# Reading a minibinder's interface with an RNase H domain

The starting design is a 76-residue minibinder set against an RNase H type-1 domain-containing protein from candidate division Zixibacteria.

Target: MECFFGSYERDGLGVDSKKMLVCFSIPKAGIAFKAPFDGEKMHTEYASLLTLLEFIELNQKLFKGKDLKIFGDNMELVKQINITRTCRYEFSELLKKALDYKQKYNFSLGWIPSDRNPSTTQLFD

Starting design: GIYYFKIRAPDANDPKKTKDYYLRLEINKDGSKVKLQQLTKKDMKKEPKEVKNPLVKEIAKQFIKLIFALEKIKNL

Predicted complex (target, then binder):
């Protein structure tokens, strides 16, 4: 089961400010989610991944017996989880949570180019 | 806050087919006030419609749980 996450900045969510959007998508299941988030890019990327993982935990029967293949377009995040297992101190609890989920669900995490990431399309313009 | 999601669910008029529902969820911080509306795919400026499909309403409850999980993440 291929799952995608990402984030982007969107004009017009508020009167005078830009906001980040937490995004995830599971195209084969027909699922997409977008939510406003107050945070810098890396914080929002962690939030997007963790929100996707929480959805998987809430809906485990949809994923039973399937390989979990998760993709994002932020190479720094992918490296922090797969390779270095370190991050800025502000994100250490988020990283720990992601690593705990990876051990629990044994999902693969891969990088894709942003133009191939369906989670960041503007479905609700 | 205001949240947007898409779900694929059986069409109420033809259960052999599926339909994509584009949804807007407005929910206060403690979850005591919830408003769920259906949108057209591209035009968020049009007035939202009431959600009539009961399976869509049931699936939307999962996203309410997810919104509260996201609020916990914001506090980490």
């Amino acid at each position: 089961m291929e799952c995608f996450f990402g984030s982007y900045e969107r004009d017009g969510l508020g009167v005078d400010s830009k906001k980040m959007l937490v995004c995830f998508s599971i195209p084969k299941a027909g699922i997409a989610f977008k939510a406003p988030f107050d945070g810098e890019k890396m914080h929002t990327e962690y939030a997007s991944l963790l929100t996707l993982l929480e959805f998987i935990e809430l809906n485990q029967k949809l994923f039973k017996g399937k390989d979990l293949k998760i993709f994002g377009d932020n190479m720094e995040l992918v490296k922090q989880i797969n390779i270095t297992r370190t991050c800025r101190y502000e994100f250490s609890e988020l990283l720990k949570k992601a690593l705990d989920y990876k051990q629990k669900y044994n999902f693969s995490l891969g990088w894709i180019p942003s133009d191939r990431n369906p989670s960041t399309t503007q479905l609700f313009d | 806050g205001i949240y947007y999601f898409k779900i694929r669910a059986p069409d109420a008029n033809d259960p052999k087919k599926t339909k994509d529902y584009y949804l807007r969820l407005e929910i206060n911080k403690d979850g005591s006030k919830v408003k769920l509306q259906q949108l057209t795919k591209k035009d968020m400026k049009k007035e939202p419609k009431e959600v009539k499909n009961p399976l869509v309403k049931e699936i939307a409850k999962q996203f309410i749980k997810l919104i509260f999980a996201l609020e916990k993440i914001k506090n980490l």

The binder's first strand pairs through backbone hydrogen bonds with target G30, A32 and K34, while its helix covers a largely hydrophobic patch around target F33 and F55. All structures and outcomes here are computed predictions, not measurements. Each candidate is compared with the reference, the best design so far.

## I7V

Binder I7 rests against target I31. Does valine here enhance binding?

Yes, predicted binding improves, and the swap stays. V7 only grazes target G30, so the contacts leave the gain unexplained.

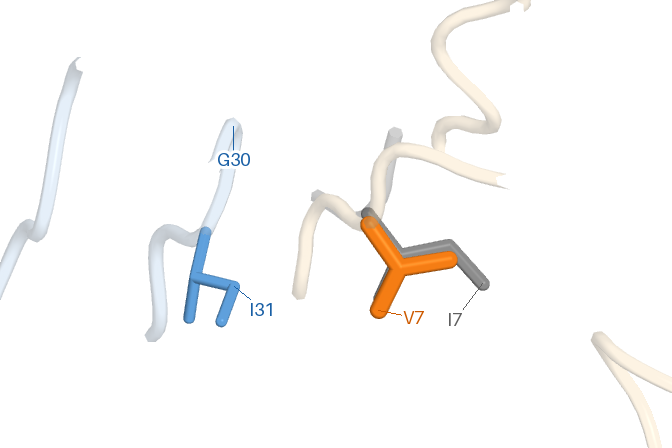
I7V near target G30 and I31, with the old side chain gray, the new one orange and target residues blue. Throughout, dashed lines are the polar contacts of just the one model drawn; the discussion ignores those that don't recur across predictions.

## K6R+F63L

Binder K6 touches target A32 and F124, and binder F63 meets target F33 and F55. Is this pair worth swapping?

Probably not; binding is predicted to fall sharply. R6 keeps the backbone pairing, but L63 has no steady contact and binder I67 loses target F33. Lost aromatic packing is a plausible cause, though neither swap is isolated.

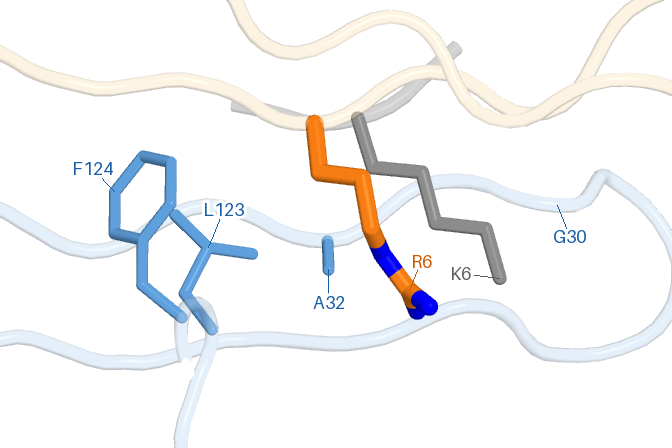
K6R near target A32, L123 and F124.

## K6I

Binder K6 also shares a backbone hydrogen bond with target A32. With isoleucine there, would the binder hold more firmly?

No, less firmly, by prediction. I6 keeps the same partners while helix contacts shift, with no clear explanation for the loss.

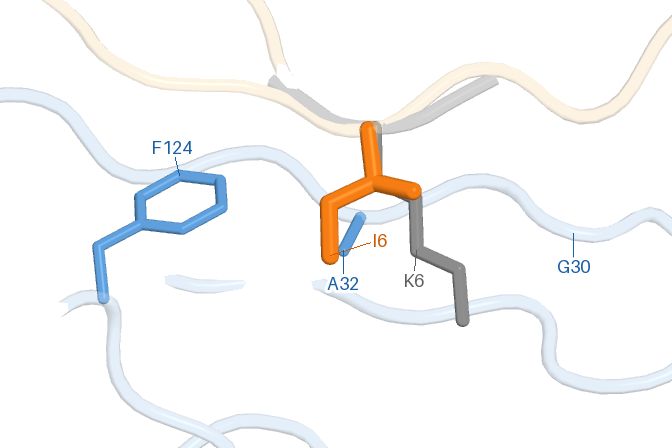
K6I near target G30, A32 and F124.

## K46G+L70M

Binder K46, in a loop, has no steady target contact, while helix residue L70 leans on target F37. Do these swaps enhance binding?

Yes, a gain is predicted, and both carry forward. M70 reaches target V22, F33, A35 and T51. Flexible methionine may fit this patch better, though G46, still without a partner, could contribute.

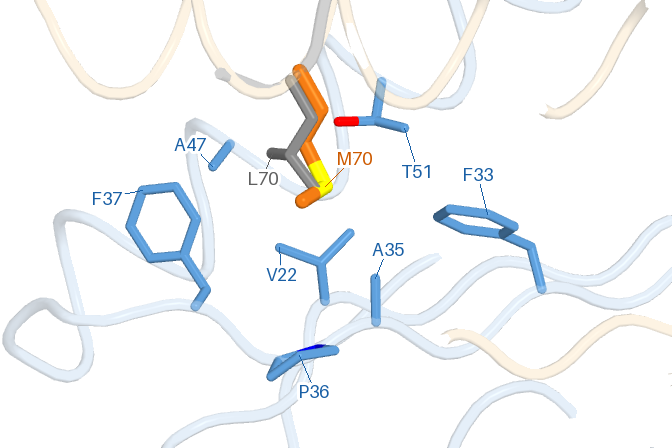
L70M among target V22, F33, A35, F37 and T51.

## F68K

Binder F68 sits on the helix without a steady target partner. Is lysine worth trying?

Probably not; weaker binding is expected. K68 finds no partner either, and binder K6 loses target G30, so the effect may be indirect.

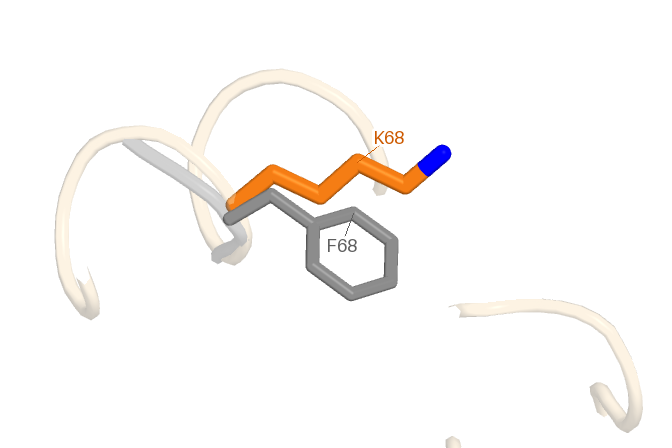
F68K, with no target residue close enough to draw.

## I2M+L76F

Binder I2 brushes target P36, and the binder's terminal L76 touches target L94. Would this candidate hold more firmly?

No, its modelled hold is weaker. M2 still brushes target P36, and F76 adds target K97. These contacts do not account for the decline.

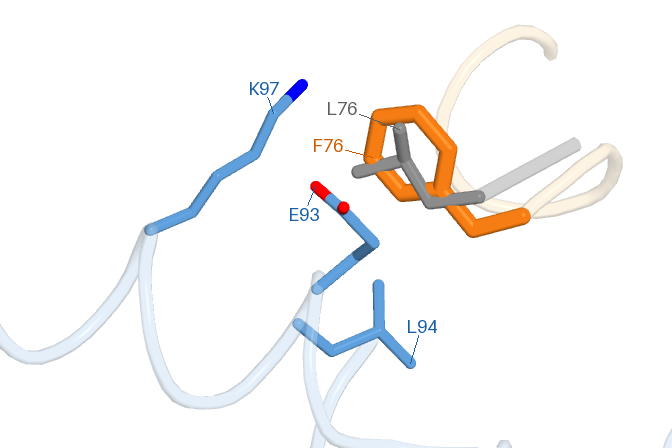
L76F near target E93, L94 and K97.

## Y3W

Binder Y3, on the first strand, lies against target A35 and P36. Does tryptophan enhance binding?

No, it greatly reduces predicted binding. W3 keeps target A35 but loses P36. Aromatic rings often stack well on proline, and the larger ring may not fit that arrangement.

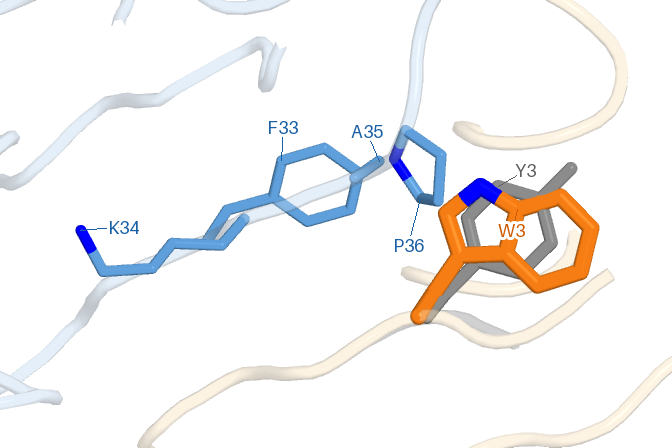
Y3W near target A35 and P36.

## I2A+Y3R+L66F

Binder I2 grazes target P36, Y3 covers target A35 and P36, and helix residue L66 nestles among target F24, F33, T51, E54, F55 and L58. Is this combination worthwhile?

Probably not; a steep fall is predicted. A2 changes little, R3 loses target P36, and F66 loses target E54 and L58. Either loss could matter, but the swaps cannot be separated.

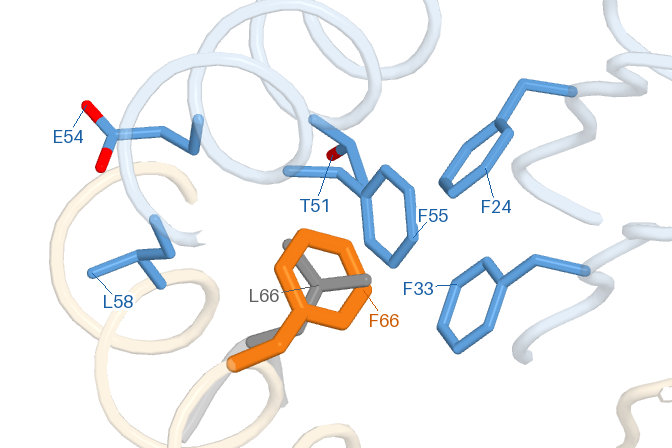
L66F among target F24, F33, E54, F55 and L58.

## K74Q

Binder K74, near the helix end, touches target F37. Would glutamine give a firmer hold?

Yes, a firmer one is predicted, and Q74 joins the reference. It keeps target F37 and hydrogen-bonds to the backbone of target D38. Its neutral amide probably suits this loop better.

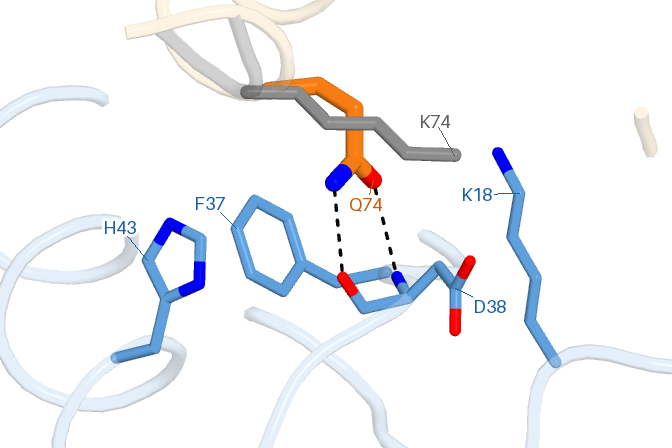
K74Q near target K18, F37 and D38.

## R8E+M44F

Binder R8 pairs with target G30 and hydrogen-bonds to the backbone of target K28. Binder loop residue M44 touches target L21, K34, Q122 and F124. Does this candidate enhance binding?

No, computed binding drops sharply. E8 loses the bond to target K28, F44 keeps only target F124, and binder K42 loses its backbone bond to that residue. Both sites may contribute.

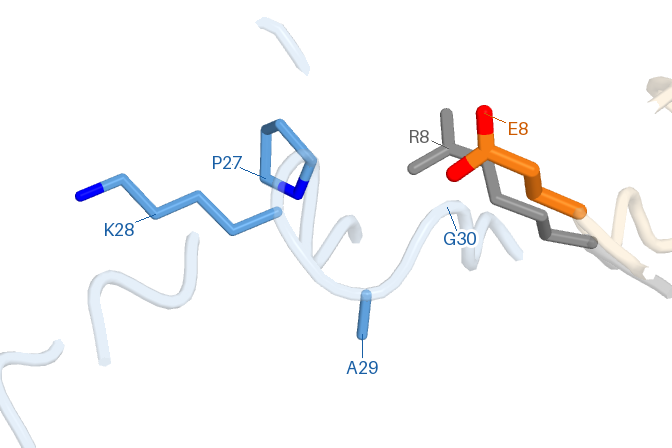
R8E near target K28 and G30.

## Y3Q

Binder Y3 spans target A35 and P36. Is glutamine worth a try?

Probably not; predicted binding falls. Q3 keeps only target A35. Tryptophan, arginine and glutamine all lose the proline contact, suggesting that tyrosine's particular shape matters.

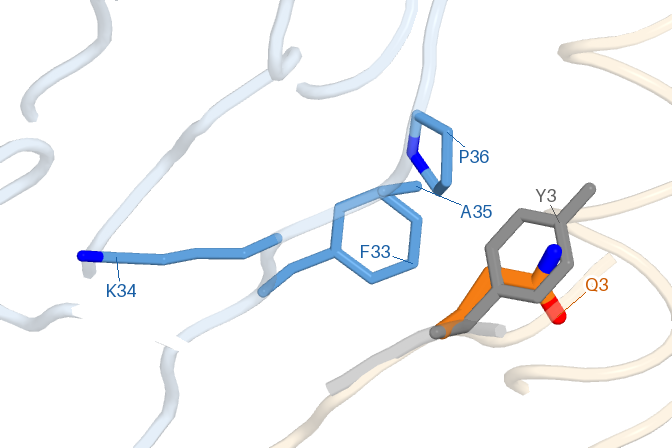
Y3Q near target A35 and P36.

## R8Y+D43M

Binder R8 bonds to target K28 and G30, while loop residue D43 skims target Q122, L123 and F124. Would these swaps tighten the hold?

No, it is predicted to be far looser. M43 settles against target F124, but Y8 loses the bond to target K28, and binder K42 again loses its backbone bond. Arginine may matter here, although it is never replaced alone.

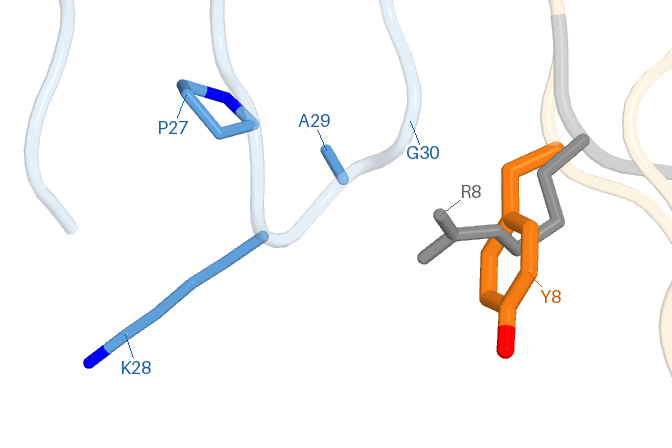
R8Y near target K28 and G30.

## M70V

In the current reference, binder M70 touches target V22, F33, A35 and F37. Does valine enhance binding?

No, predicted binding is about the same, and methionine stays. V70 meets target F33, A35 and T51, so a smaller hydrophobic residue seems adequate. A new salt bridge from binder E71 to target K18 may also compensate.

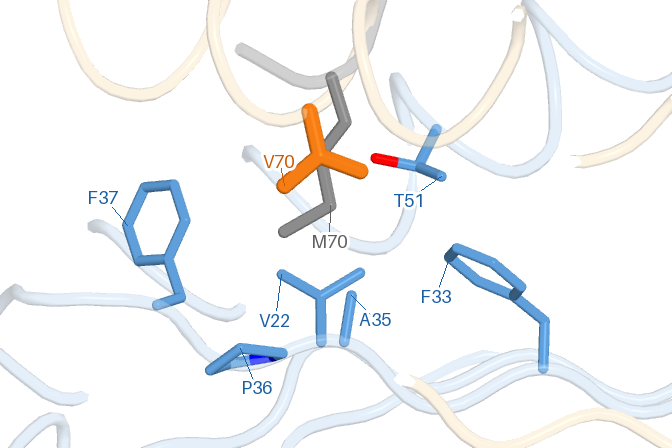
M70V among target V22, F33, A35, F37 and T51.

## V7I+A69G+M70I

Binder V7 grazes target G30, A69 rests on target E54, and M70 covers target V22, F33, A35 and F37. Is this trio worth making?

Probably not; binding is expected to weaken. I7 regains target I31 and I70 remains well packed, but G69 scarcely reaches target E54, and binder Y4 loses its backbone bond to target K34. Undoing I7V may cost something, and glycine may loosen the helix.

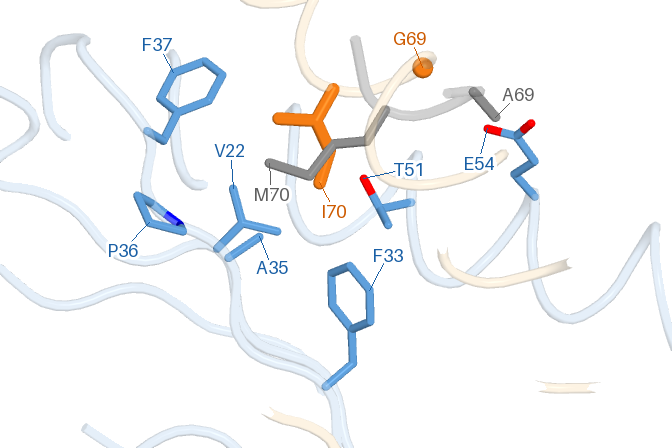
M70I and A69G near target V22, F33, F37, T51 and E54.

## L55E+F68K+E71D

Binder helix residues L55, F68 and E71 all lack steady target contacts. Would this candidate hold more firmly?

Yes, more firmly in the prediction, and all three swaps carry forward. None gains a partner, though binder M70 trades target F37 for T51. The contacts offer no clear reason. F68K alone is unfavorable in an earlier reference, so its companions may offset or alter its effect.

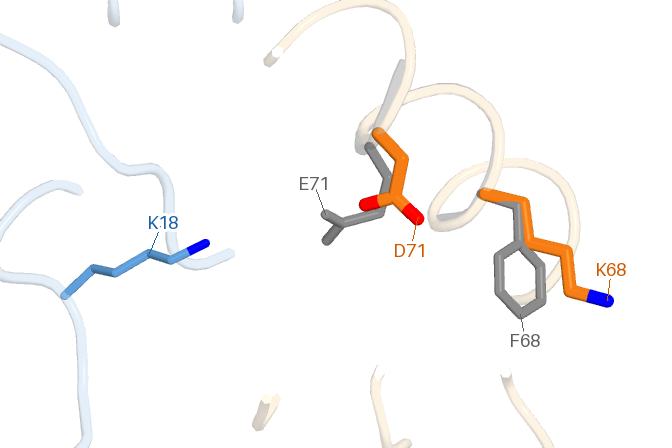
E71D and F68K with target K18.

## Q62L+M70F+Q74K

On the binder's helix, Q62 brushes target L58 and N59, M70 covers target V22, F33, A35 and T51, and Q74 bonds to target D38. Do these swaps enhance binding?

No, they reduce predicted binding. L62 only grazes target N59, and F70 trades target F33 for F37. K74 loses the hydrogen bond and sits near the like-charged target K18. That fits the earlier preference for glutamine, without isolating the cause.

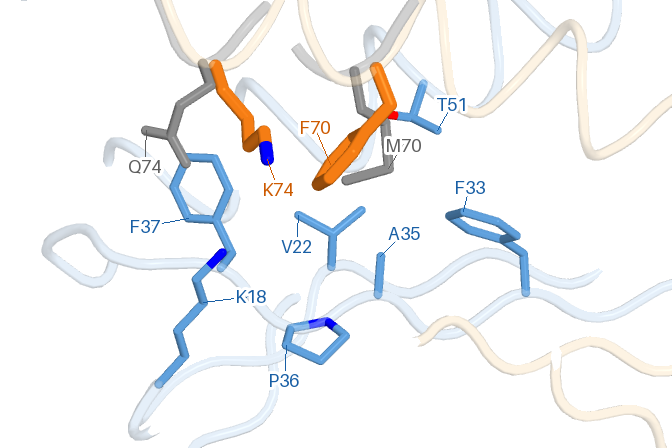
M70F and Q74K near target K18, F33 and F37.

## L66V

Binder L66 lies among target F24, F33, T51, E54, F55 and L58. Is valine worth trying here?

Probably not; a large loss of binding is predicted. V66 retains only target F55, and binder M70 loses target F33. Valine is probably too short to fill this pocket.

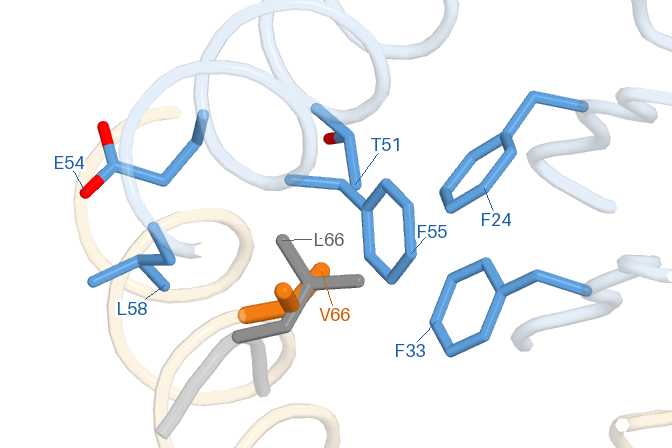
L66V among target F24, F33, T51, E54, F55 and L58.

## What this target wants

The best design is the L55E+F68K+E71D candidate, which also inherits I7V+K46G+L70M+K74Q. Its predicted binding is far better than the start's, and its interface is modelled with confidence.

Final design: GIYYFKVRAPDANDPKKTKDYYLRLEINKDGSKVKLQQLTKKDMKGEPKEVKNPEVKEIAKQFIKLIKAMDKIQNL

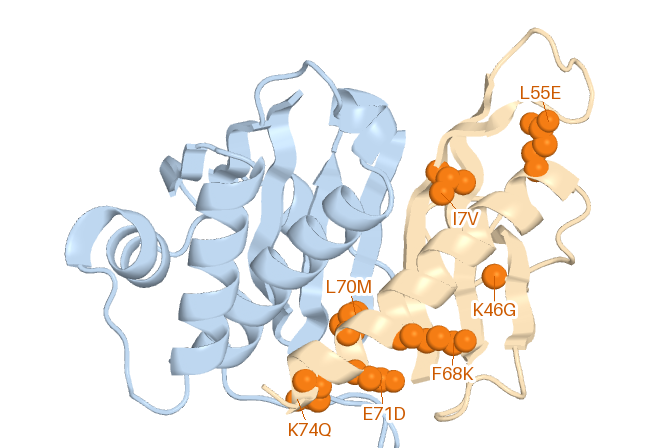
The final complex, with the target pale blue, the binder pale orange and side chains that differ from the start as orange spheres.

The predictions favor a binder strand whose positions 4, 6 and 8 pair with target K34, A32 and G30. Along it, they prefer tyrosine at 3 against target P36, lysine at 6, valine at 7 and, less certainly, arginine at 8. Binder Y4, Y22 and M44 gather around target F124.

On the binder's helix, they favor leucine at 66 in the aromatic pocket, probably phenylalanine at 63, methionine or valine at 70, and glutamine at 74 to bond with the backbone of target D38.

They argue against shortening binder L66, replacing binder Y3 with a side chain that loses the proline, or giving up backbone hydrogen bonds. Extra bulk is no shortcut either: every candidate that introduces a new aromatic side chain is predicted to bind less well.